Designing a nanobody against a TfoX N-terminal domain-containing protein

The target is a TfoX N-terminal domain-containing protein from Bacteroidota: MTKAEEFFIQLTSEIPEVERGKMFGSLCMKTPNGKSAAMFWKDNIVVKLSKELSEEALSLEGTKLFEPMEGKPMKEWVQIPFKHKDKWKKFAIISVASVQILKKKVQGKKKK

The starting nanobody, numbered sequentially along its chain: EVQLVESGGGLVQAGGSLRLSCVASGITLKNNVLAWYRQPPGNERDWVATIYEDITAYADSVKGRFTVSRDNAKNTLYLQMNSLEPEDTATYYCWDAKYNIWGQGTLVTVSS

Structure prediction before any mutation:
Amino acid sequence: MTKAEEFFIQLTSEIPEVERGKMFGSLCMKTPNGKSAAMFWKDNIVVKLSKELSEEALSLEGTKLFEPMEGKPMKEWVQIPFKHKDKWKKFAIISVASVQILKKKVQGKKKK
Amino acid sequence: EVQLVESGGGLVQAGGSLRLSCVASGITLKNNVLAWYRQPPGNERDWVATIYEDITAYADSVKGRFTVSRDNAKNTLYLQMNSLEPEDTATYYCWDAKYNIWGQGTLVTVSS
Repeated sequence: MTKAEEFFIQLTSEIPEVERGKMFGSLCMKTPNGKSAAMFWKDNIVVKLSKELSEEALSLEGTKLFEPMEGKPMKEWVQIPFKHKDKWKKFAIISVASVQILKKKVQGKKKK
Repeated sequence: EVQLVESGGGLVQAGGSLRLSCVASGITLKNNVLAWYRQPPGNERDWVATIYEDITAYADSVKGRFTVSRDNAKNTLYLQMNSLEPEDTATYYCWDAKYNIWGQGTLVTVSS
């Protein structure tokens, strides 16, 4: 287990409303809706961000769009290296909000 | 009954300020990921700001002008909006990630 993986596990315990899960055989943070807000990938965190926040994150050295399949980057999913671990908690918390919202505009009626 | 109730919206001239409140009942906001969203007329609901503990994040369009805060004793989330522009005209909603619930919204109209 790398230091990055240990940090990700610790971080998962510090963020409210997320549970540990698996995505692509990797550790992830699941929201109450069962969606993944963050994933651990090759010593990076992968998070879902709005366009504006994706641009902020992509300015960090080594940060790129998540591309699990060659030539198929996933829009709004950003891969952030462990060297920027100071920002992982912030982006993971923001991703919780992002993941809950994009699906829910159709389903929001059931919440109330 | 679990509710979030926004208030503080209204008509304001460009350059003005407003403070929105979101009061929770039936749940406690402390230690939850909380956010403000807005829906401009005829458009999709857009993310505005998120707060968890002392971590805050803002959409680029409001950064430096809006401040999100929370008063745990009053079980209330706030959005301080300064230097308002006509483009800020929208219905503003608060959201609690833990319970995945929304308020009814409060209308902000910014006139030139």

Every structure here, and every gain, loss or tie, is computed rather than measured.

What happens if we change the binder's asparagine 32 to arginine and alanine 57 to glycine? Asn32, in CDR1, grazes the target's Glu17, while Ala57, in CDR2, rests against its Ile94.

Result: The candidate ranks about level with the starting design, which remains the running best. Arg32 still only grazes Glu17, and Gly57 nearly loses touch with Ile94. Neither the added charge nor the missing methyl group seems to matter much, unless they cancel.

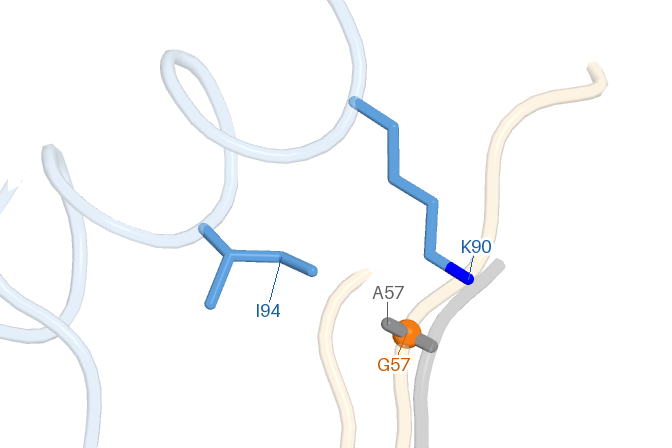
Alanine 57 to glycine near the target's Lys90 and Ile94, with the old side chain gray, the new one orange and target residues blue. Each close-up shows one of several predicted models, with close polar atoms joined by dashes; some don't hold up in repeat predictions, and the text doesn't count them.

How about tyrosine 58 to tryptophan with asparagine 100 to tyrosine? Tyr58, in CDR2, has no steady partner, and Asn100, in CDR3, brushes the target's Asn33, Gln100 and Lys104.

Result: It ranks lower, and the edits are dropped. The binder cannot be placed reliably, which such faint earlier contacts do not explain.

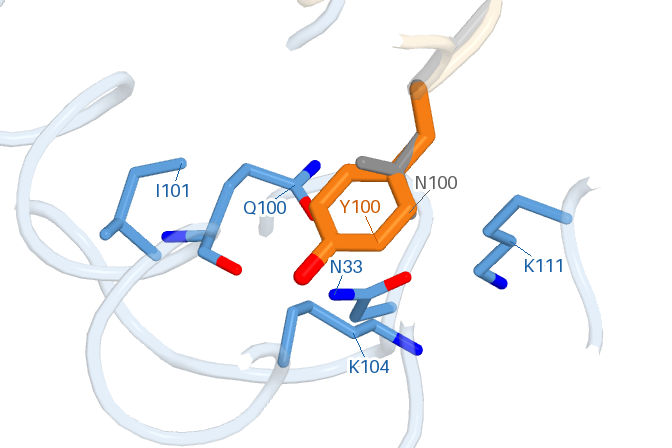
Asparagine 100 to tyrosine, overlaid on the earlier pose, near the target's Asn33, Gln100 and Lys104.

Suppose we change valine 33 to isoleucine, glutamate 53 to glutamine and alanine 97 to asparagine? Val33, in CDR1, lies against the target's Ile93. Glu53, in CDR2, has no lasting contact, and the binder's Ala97, in CDR3, skims the target's Glu17 and Val96.

Result: This candidate ranks far higher and becomes the running best. Ile33 spans the target's Pro16, Ile93 and Val96, Gln53 just reaches its Lys89, and Asn97 hydrogen-bonds to the Pro16 backbone. Fuller hydrophobic coverage and a new polar anchor probably help, though the credit cannot be divided.

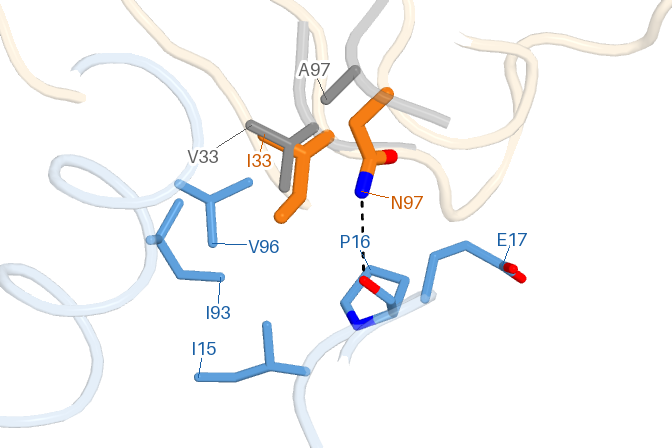
Valine 33 to isoleucine and alanine 97 to asparagine, with the target's Pro16, Glu17, Ile93 and Val96.

What comes of tyrosine 52 to phenylalanine and lysine 98 to arginine? Tyr52, in CDR2, hydrogen-bonds to the backbone of the target's Glu14 and covers Pro16 and Ile93. Lys98, in CDR3, leans on the target's Glu17.

Result: The pair ranks higher, and both edits enter the running best. Phe52 gives up the hydrogen bond, keeps Pro16 and Ile93, and adds the target's Lys89, while Arg98 stays against Glu17. The binder's Gln53 now hydrogen-bonds to Lys89 and its Ile55 reaches Ile93, although its Asn100 loses a bond to the target's Gln100. CDR2 may simply sit more snugly against the helix.

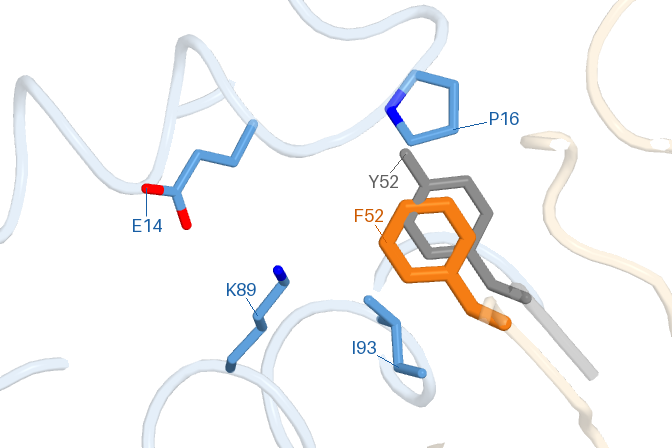
Tyrosine 52 to phenylalanine among the target's Glu14, Pro16, Lys89 and Ile93.

What if we change asparagine 32 to glutamine, phenylalanine 52 to tryptophan, isoleucine 55 to leucine and asparagine 100 to arginine? Phe52 covers the target's Pro16, Lys89 and Ile93, and Ile55 its Lys89, Lys90 and Ile93. Asn32 brushes Pro16, and Asn100 the target's Gln100 and Ile101.

Result: The candidate ranks far lower and is set aside. Trp52 adds the target's Glu14 and Arg100 meets its Pro32 and Gln100, but Gln32 loses contact, Leu55 misses Ile93, and the bond from Gln53 to Lys89 goes. The altered shapes may disturb the fit of CDR2.

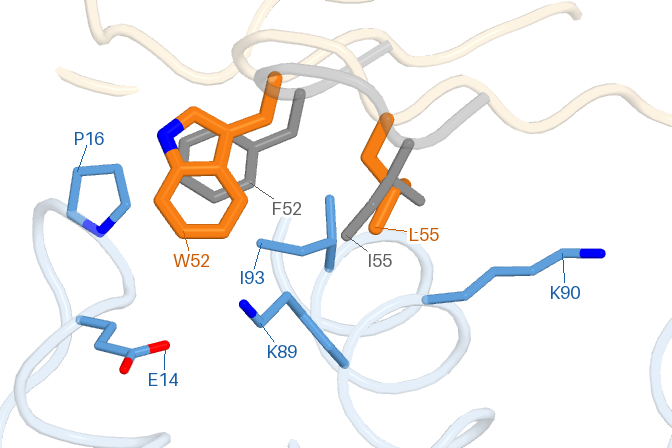
Phenylalanine 52 to tryptophan and isoleucine 55 to leucine, with the target's Glu14, Pro16, Lys89, Lys90 and Ile93.

Where do tyrosine 58 to threonine, asparagine 97 to aspartate, arginine 98 to serine and asparagine 100 to isoleucine take us? Asn97 hydrogen-bonds to the target's Pro16 backbone and Gln100, and both it and Arg98 touch Glu17. Tyr58 grazes the target's Leu53, and Asn100 its Gln100 and Ile101.

Result: They rank far lower, with no dependable pose, and none is kept. Adding a negative charge while removing a positive one beside the acidic Glu17 is a plausible cause.

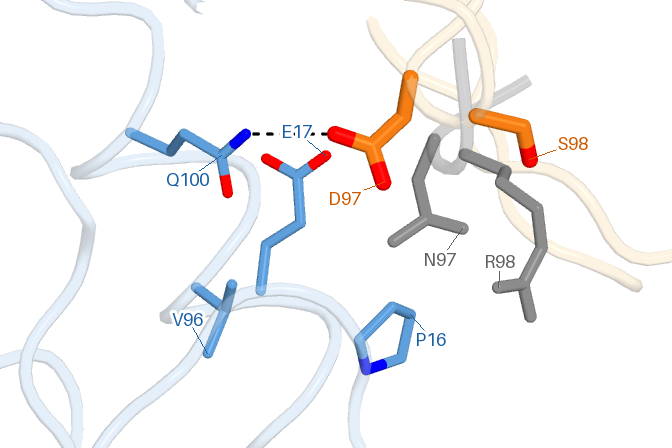
Asparagine 97 to aspartate and arginine 98 to serine, near the target's Pro16, Glu17 and Gln100.

Now consider isoleucine 55 to serine, alanine 57 to phenylalanine, tyrosine 58 to phenylalanine and asparagine 97 to isoleucine. Ile55, Ala57 and Tyr58 meet the target around Ile93, Ile94 and Leu53 respectively, and Asn97 bonds to its Pro16 and Gln100. How does this combination fare?

Result: Far lower is where it ranks, so the running best stands. Its placement is uncertain. Serine offers little hydrophobic surface, and an isoleucine side chain cannot hydrogen-bond, either of which could contribute.

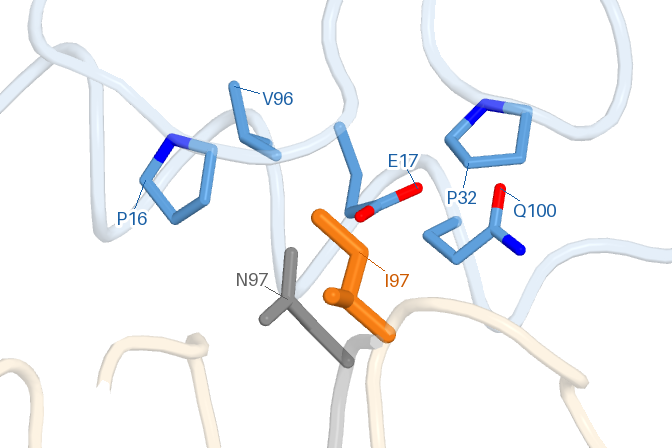
Asparagine 97 to isoleucine near the target's Pro16, Glu17, Val96 and Gln100.

What of phenylalanine 52 to aspartate, tyrosine 58 to isoleucine, tryptophan 95 to tyrosine and arginine 98 to glutamine? Trp95, in CDR3, lies over the target's Ala97, Gln100 and Ile101. Phe52 covers its Pro16, Lys89 and Ile93, Tyr58 grazes Leu53, and Arg98 meets Glu17.

Result: This set ranks far lower and is discarded. No convincing complex emerges, perhaps because a carboxylate is a poor partner for Pro16 and Ile93, and tyrosine offers less surface than tryptophan.

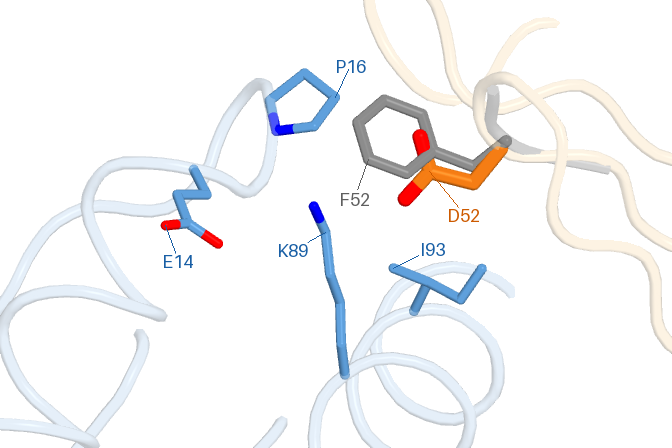
Phenylalanine 52 to aspartate, overlaid on the earlier pose, with the target's Glu14, Pro16, Lys89 and Ile93.

How does asparagine 97 to arginine with arginine 98 to leucine compare? Both old residues touch the target's Glu17, and Asn97 also bonds to its Pro16 and Gln100.

Result: The candidate ranks lower and is not adopted. Arg97 keeps those bonds and adds one to the Glu17 backbone, and Leu98 still touches Glu17. However, the binder's Ile33 loses Pro16 and Val96, and its Ile55 loses Ile93. The polar gain seems to come at the expense of hydrophobic contact.

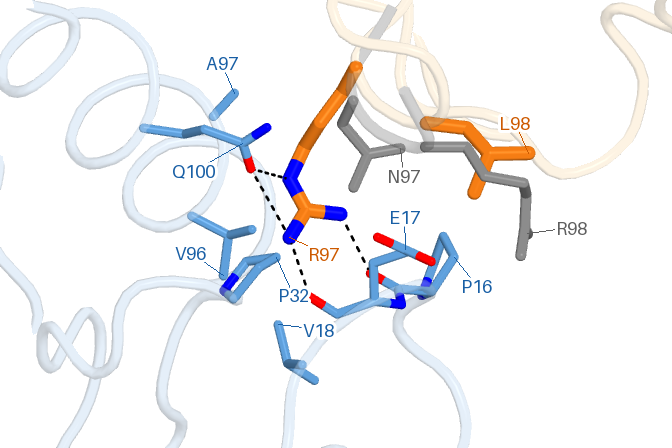
Asparagine 97 to arginine and arginine 98 to leucine, with the target's Pro16, Glu17, Val96 and Gln100.

What would you expect from isoleucine 55 to tyrosine, tryptophan 95 to threonine and asparagine 97 to tyrosine? Ile55 rests on the target's Lys89, Lys90 and Ile93, Trp95 on its Ala97, Gln100 and Ile101, and Asn97 bonds to Pro16 and Gln100.

Result: The trio ranks far lower and goes no further. The pose is unresolved. Threonine probably leaves a gap where the tryptophan lay, while the new rings may crowd their sites.

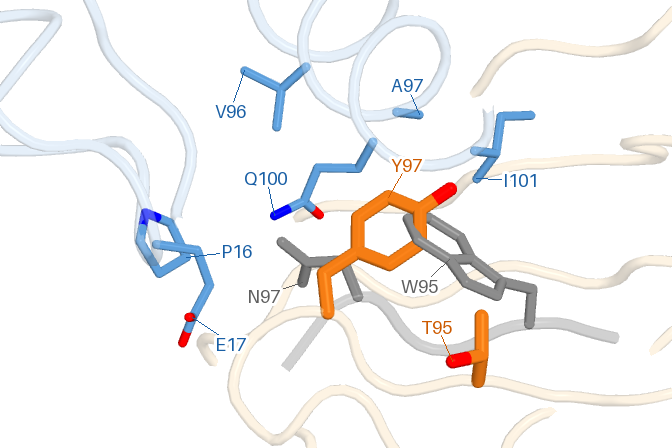
Asparagine 97 to tyrosine and tryptophan 95 to threonine, near the target's Pro16, Ala97, Gln100 and Ile101.

And threonine 56 to tyrosine with arginine 98 to threonine? Thr56, in CDR2, skims the target's Lys90, and Arg98 lies against its Glu17.

Result: These edits rank far lower and are left behind. Both new residues keep their old partners, but the binder's Gln53 loses its bond to Lys89, Ile55 loses Ile93, and Asn97 loses a bond to the target's Gln100. The cost may lie in these indirect changes and in the missing positive charge.

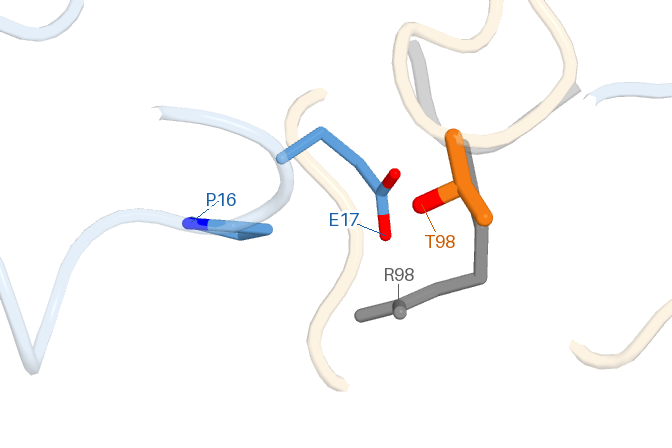
Arginine 98 to threonine beside the target's Pro16 and Glu17.

What follows from asparagine 31 to valine, asparagine 32 to methionine and arginine 98 to histidine? Both CDR1 asparagines brush the target's Pro16, and Arg98 touches its Glu17.

Result: The running best holds, as this candidate ranks lower. Val31 and Met32 remain peripheral, and His98 even gains a hydrogen bond to Glu17. The contacts do not explain the drop, though histidine is mostly uncharged.

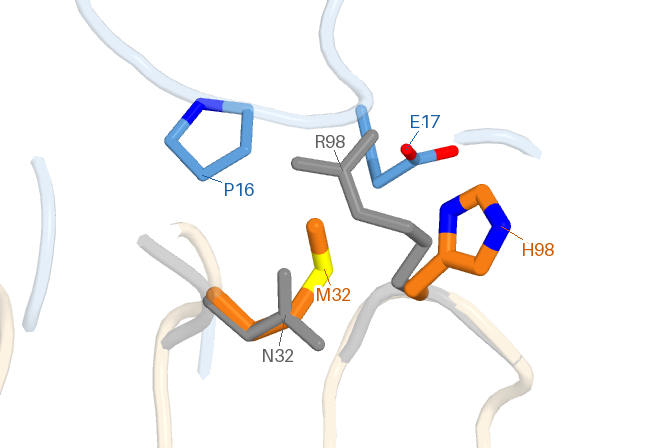
Arginine 98 to histidine and asparagine 32 to methionine, with the target's Pro16 and Glu17.

Suppose CDR3 takes tryptophan 95 to glutamine, asparagine 97 to histidine and asparagine 100 to glutamine? All the old residues touch the target's Gln100, with Trp95 also covering its Ala97 and Ile101, and Asn97 bonding to Pro16.

Result: It ranks far lower and is dropped. His97 and the binder's new Gln100 both hydrogen-bond to the target's Gln100, but Gln95 finds no steady partner and the Pro16 bond goes. The binder shifts, its Phe52 and Gln53 letting go of Lys89 and its Trp102 of Ile101. Polar contacts apparently cannot replace the broad tryptophan ring.

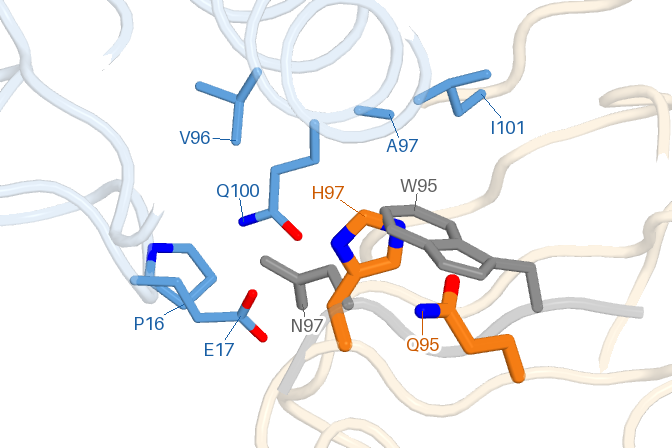
Asparagine 97 to histidine and tryptophan 95 to glutamine, with the target's Pro16, Glu17, Ala97, Gln100 and Ile101.

How do isoleucine 55 to proline and arginine 98 to asparagine fare? Ile55 meets the target's Lys89, Lys90 and Ile93, and Arg98 its Glu17.

Result: They rank far lower, and neither is retained. The binder has no trustworthy placement. Proline may distort CDR2, while asparagine lacks arginine's reach and charge.

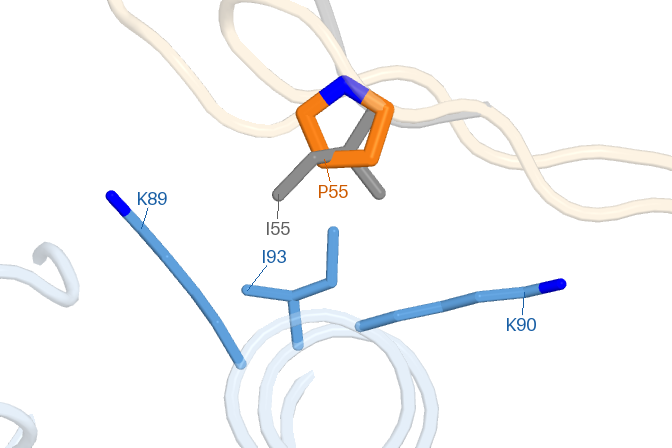
Isoleucine 55 to proline, overlaid on the earlier pose, near the target's Lys89, Lys90 and Ile93.

What about isoleucine 33 to threonine, phenylalanine 52 to proline and threonine 56 to isoleucine? Ile33 and Phe52 share the target's Pro16 and Ile93, while Thr56 grazes its Lys90.

Result: This candidate ranks far lower and is set aside, its pose in doubt. Shrinking both side chains over Pro16 and Ile93 likely strips away much of their hydrophobic cover.

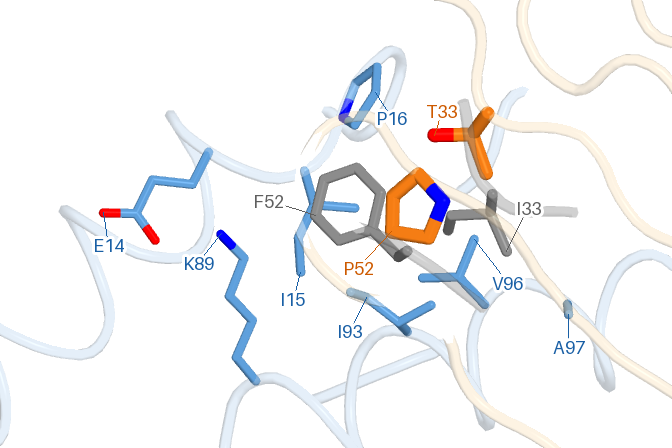
Isoleucine 33 to threonine and phenylalanine 52 to proline, with the target's Pro16, Lys89, Ile93 and Val96.

Take asparagine 32 to valine, phenylalanine 52 to glutamate, isoleucine 55 to glutamate and arginine 98 to tyrosine. Phe52 and Ile55 both touch the target's Lys89 and Ile93, Asn32 skims its Pro16, and Arg98 meets Glu17. Where does this candidate land?

Result: It ranks far lower, without a reliable pose, and is discarded. Although target lysines are near, this patch seems to favor nonpolar contact over charge pairing.

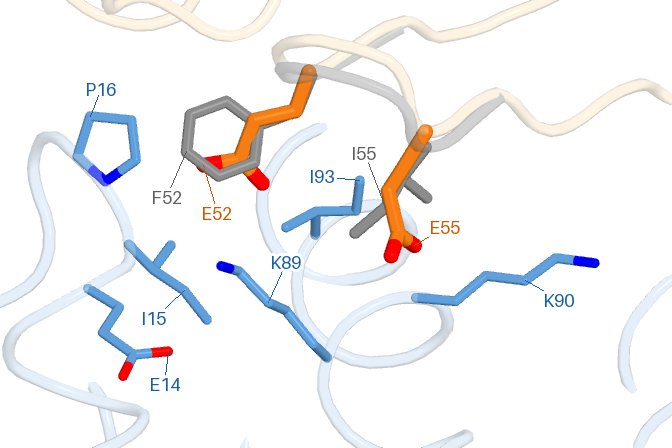
Phenylalanine 52 to glutamate and isoleucine 55 to glutamate, overlaid on the earlier pose, with the target's Pro16, Lys89, Lys90 and Ile93.

What happens with asparagine 31 to glycine, asparagine 32 to serine, threonine 50 to isoleucine and tyrosine 99 to lysine? The asparagines brush the target's Pro16, Thr50 in CDR2 skims its Ile93 and Ala97, and Tyr99 in CDR3 has no steady partner.

Result: The candidate ranks higher and becomes the running best. Ile50 settles against the target's Ile94 and Ala97, the framework's Trp47 also reaches Ile94, and the binder's Asp60 no longer sits close to the like-charged target Glu55. Gly31, Ser32 and Lys99 add no contacts, so better hydrophobic filling at position 50 is the likeliest reason, though it is not tested alone.

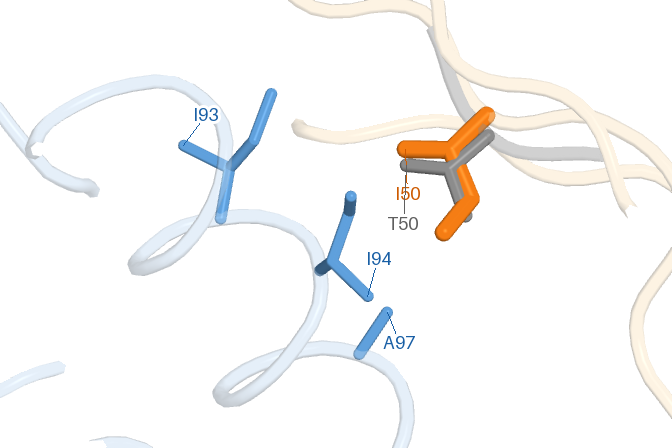
Threonine 50 to isoleucine beside the target's Ile93, Ile94 and Ala97.

What do isoleucine 33 to methionine, isoleucine 50 to leucine and arginine 98 to tyrosine bring? Ile33 covers the target's Pro16, Ile93 and Val96, Ile50 its Ile94 and Ala97, and Arg98 its Glu17.

Result: They rank far lower and are not kept. Met33 adds the target's Ala97, Leu50 trades Ala97 for Ile93, and Tyr98 stays on Glu17. Meanwhile the binder's Trp95 loses Ile101, and its Asn97 no longer bonds to the target's Gln100, suggesting that CDR3 is unsettled.

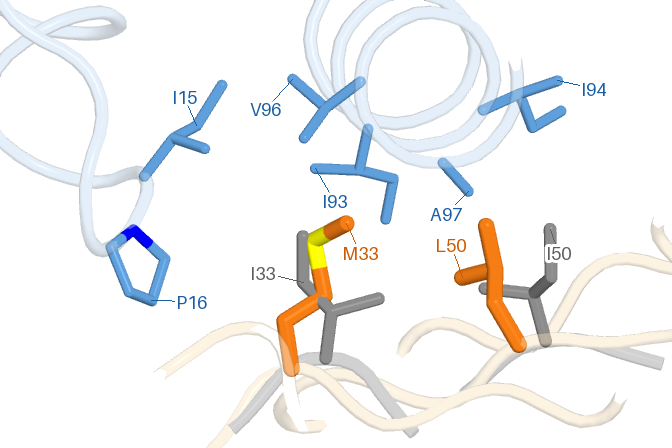
Isoleucine 33 to methionine and isoleucine 50 to leucine, with the target's Pro16, Ile93, Ile94, Val96 and Ala97.

The overall best carries Gly31, Ser32, Ile33, Ile50, Phe52, Gln53, Asn97, Arg98 and Lys99. It ranks far higher than the start, and its interface is confidently predicted.

Its sequence: EVQLVESGGGLVQAGGSLRLSCVASGITLKGSILAWYRQPPGNERDWVAIIFQDITAYADSVKGRFTVSRDNAKNTLYLQMNSLEPEDTATYYCWDNRKNIWGQGTLVTVSS

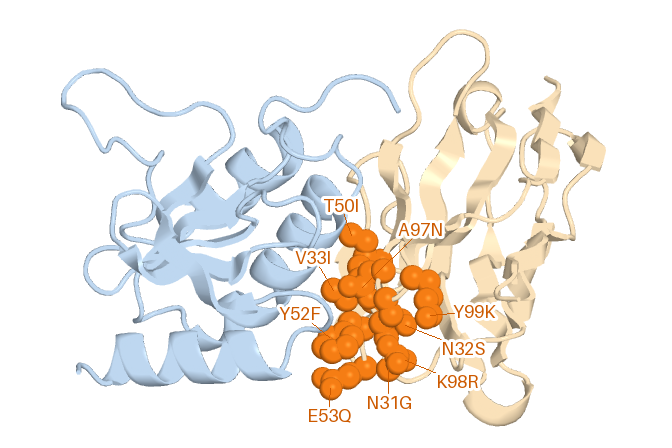
The final complex, with the target pale blue, the binder pale orange and side chains that differ from the start as orange spheres.

So what does this target want from a binder? The predictions favor close nonpolar cover of its helix from Lys89 to Ile101 and of the neighboring Pro16. On the binder, that means isoleucines at 33, 50 and 55, phenylalanine at 52 and tryptophan at 95, supported by the framework's Tyr37, Trp47 and Trp102.

Around that core, they favor a compact amide at binder position 97, bonding to the target's Pro16 backbone and Gln100, along with glutamine at 53 for its Lys89 and arginine at 98 beside its Glu17. In the final model, the binder's Tyr37 also bonds to the target's Ala97 backbone, and its Lys63 forms a salt bridge with the target's Glu56. Binder positions 31, 32 and 99 appear more forgiving.

The predictions disfavor acids or proline at binder positions 52 and 55, smaller residues at 95, and losing the positive charge at 98. Every candidate that replaces the binder's Tyr58 also ranks lower, despite its slight contact. Because the edits come in groups, each preference is an inference, but the recurring lesson is that an added contact seldom pays when the existing fit loosens.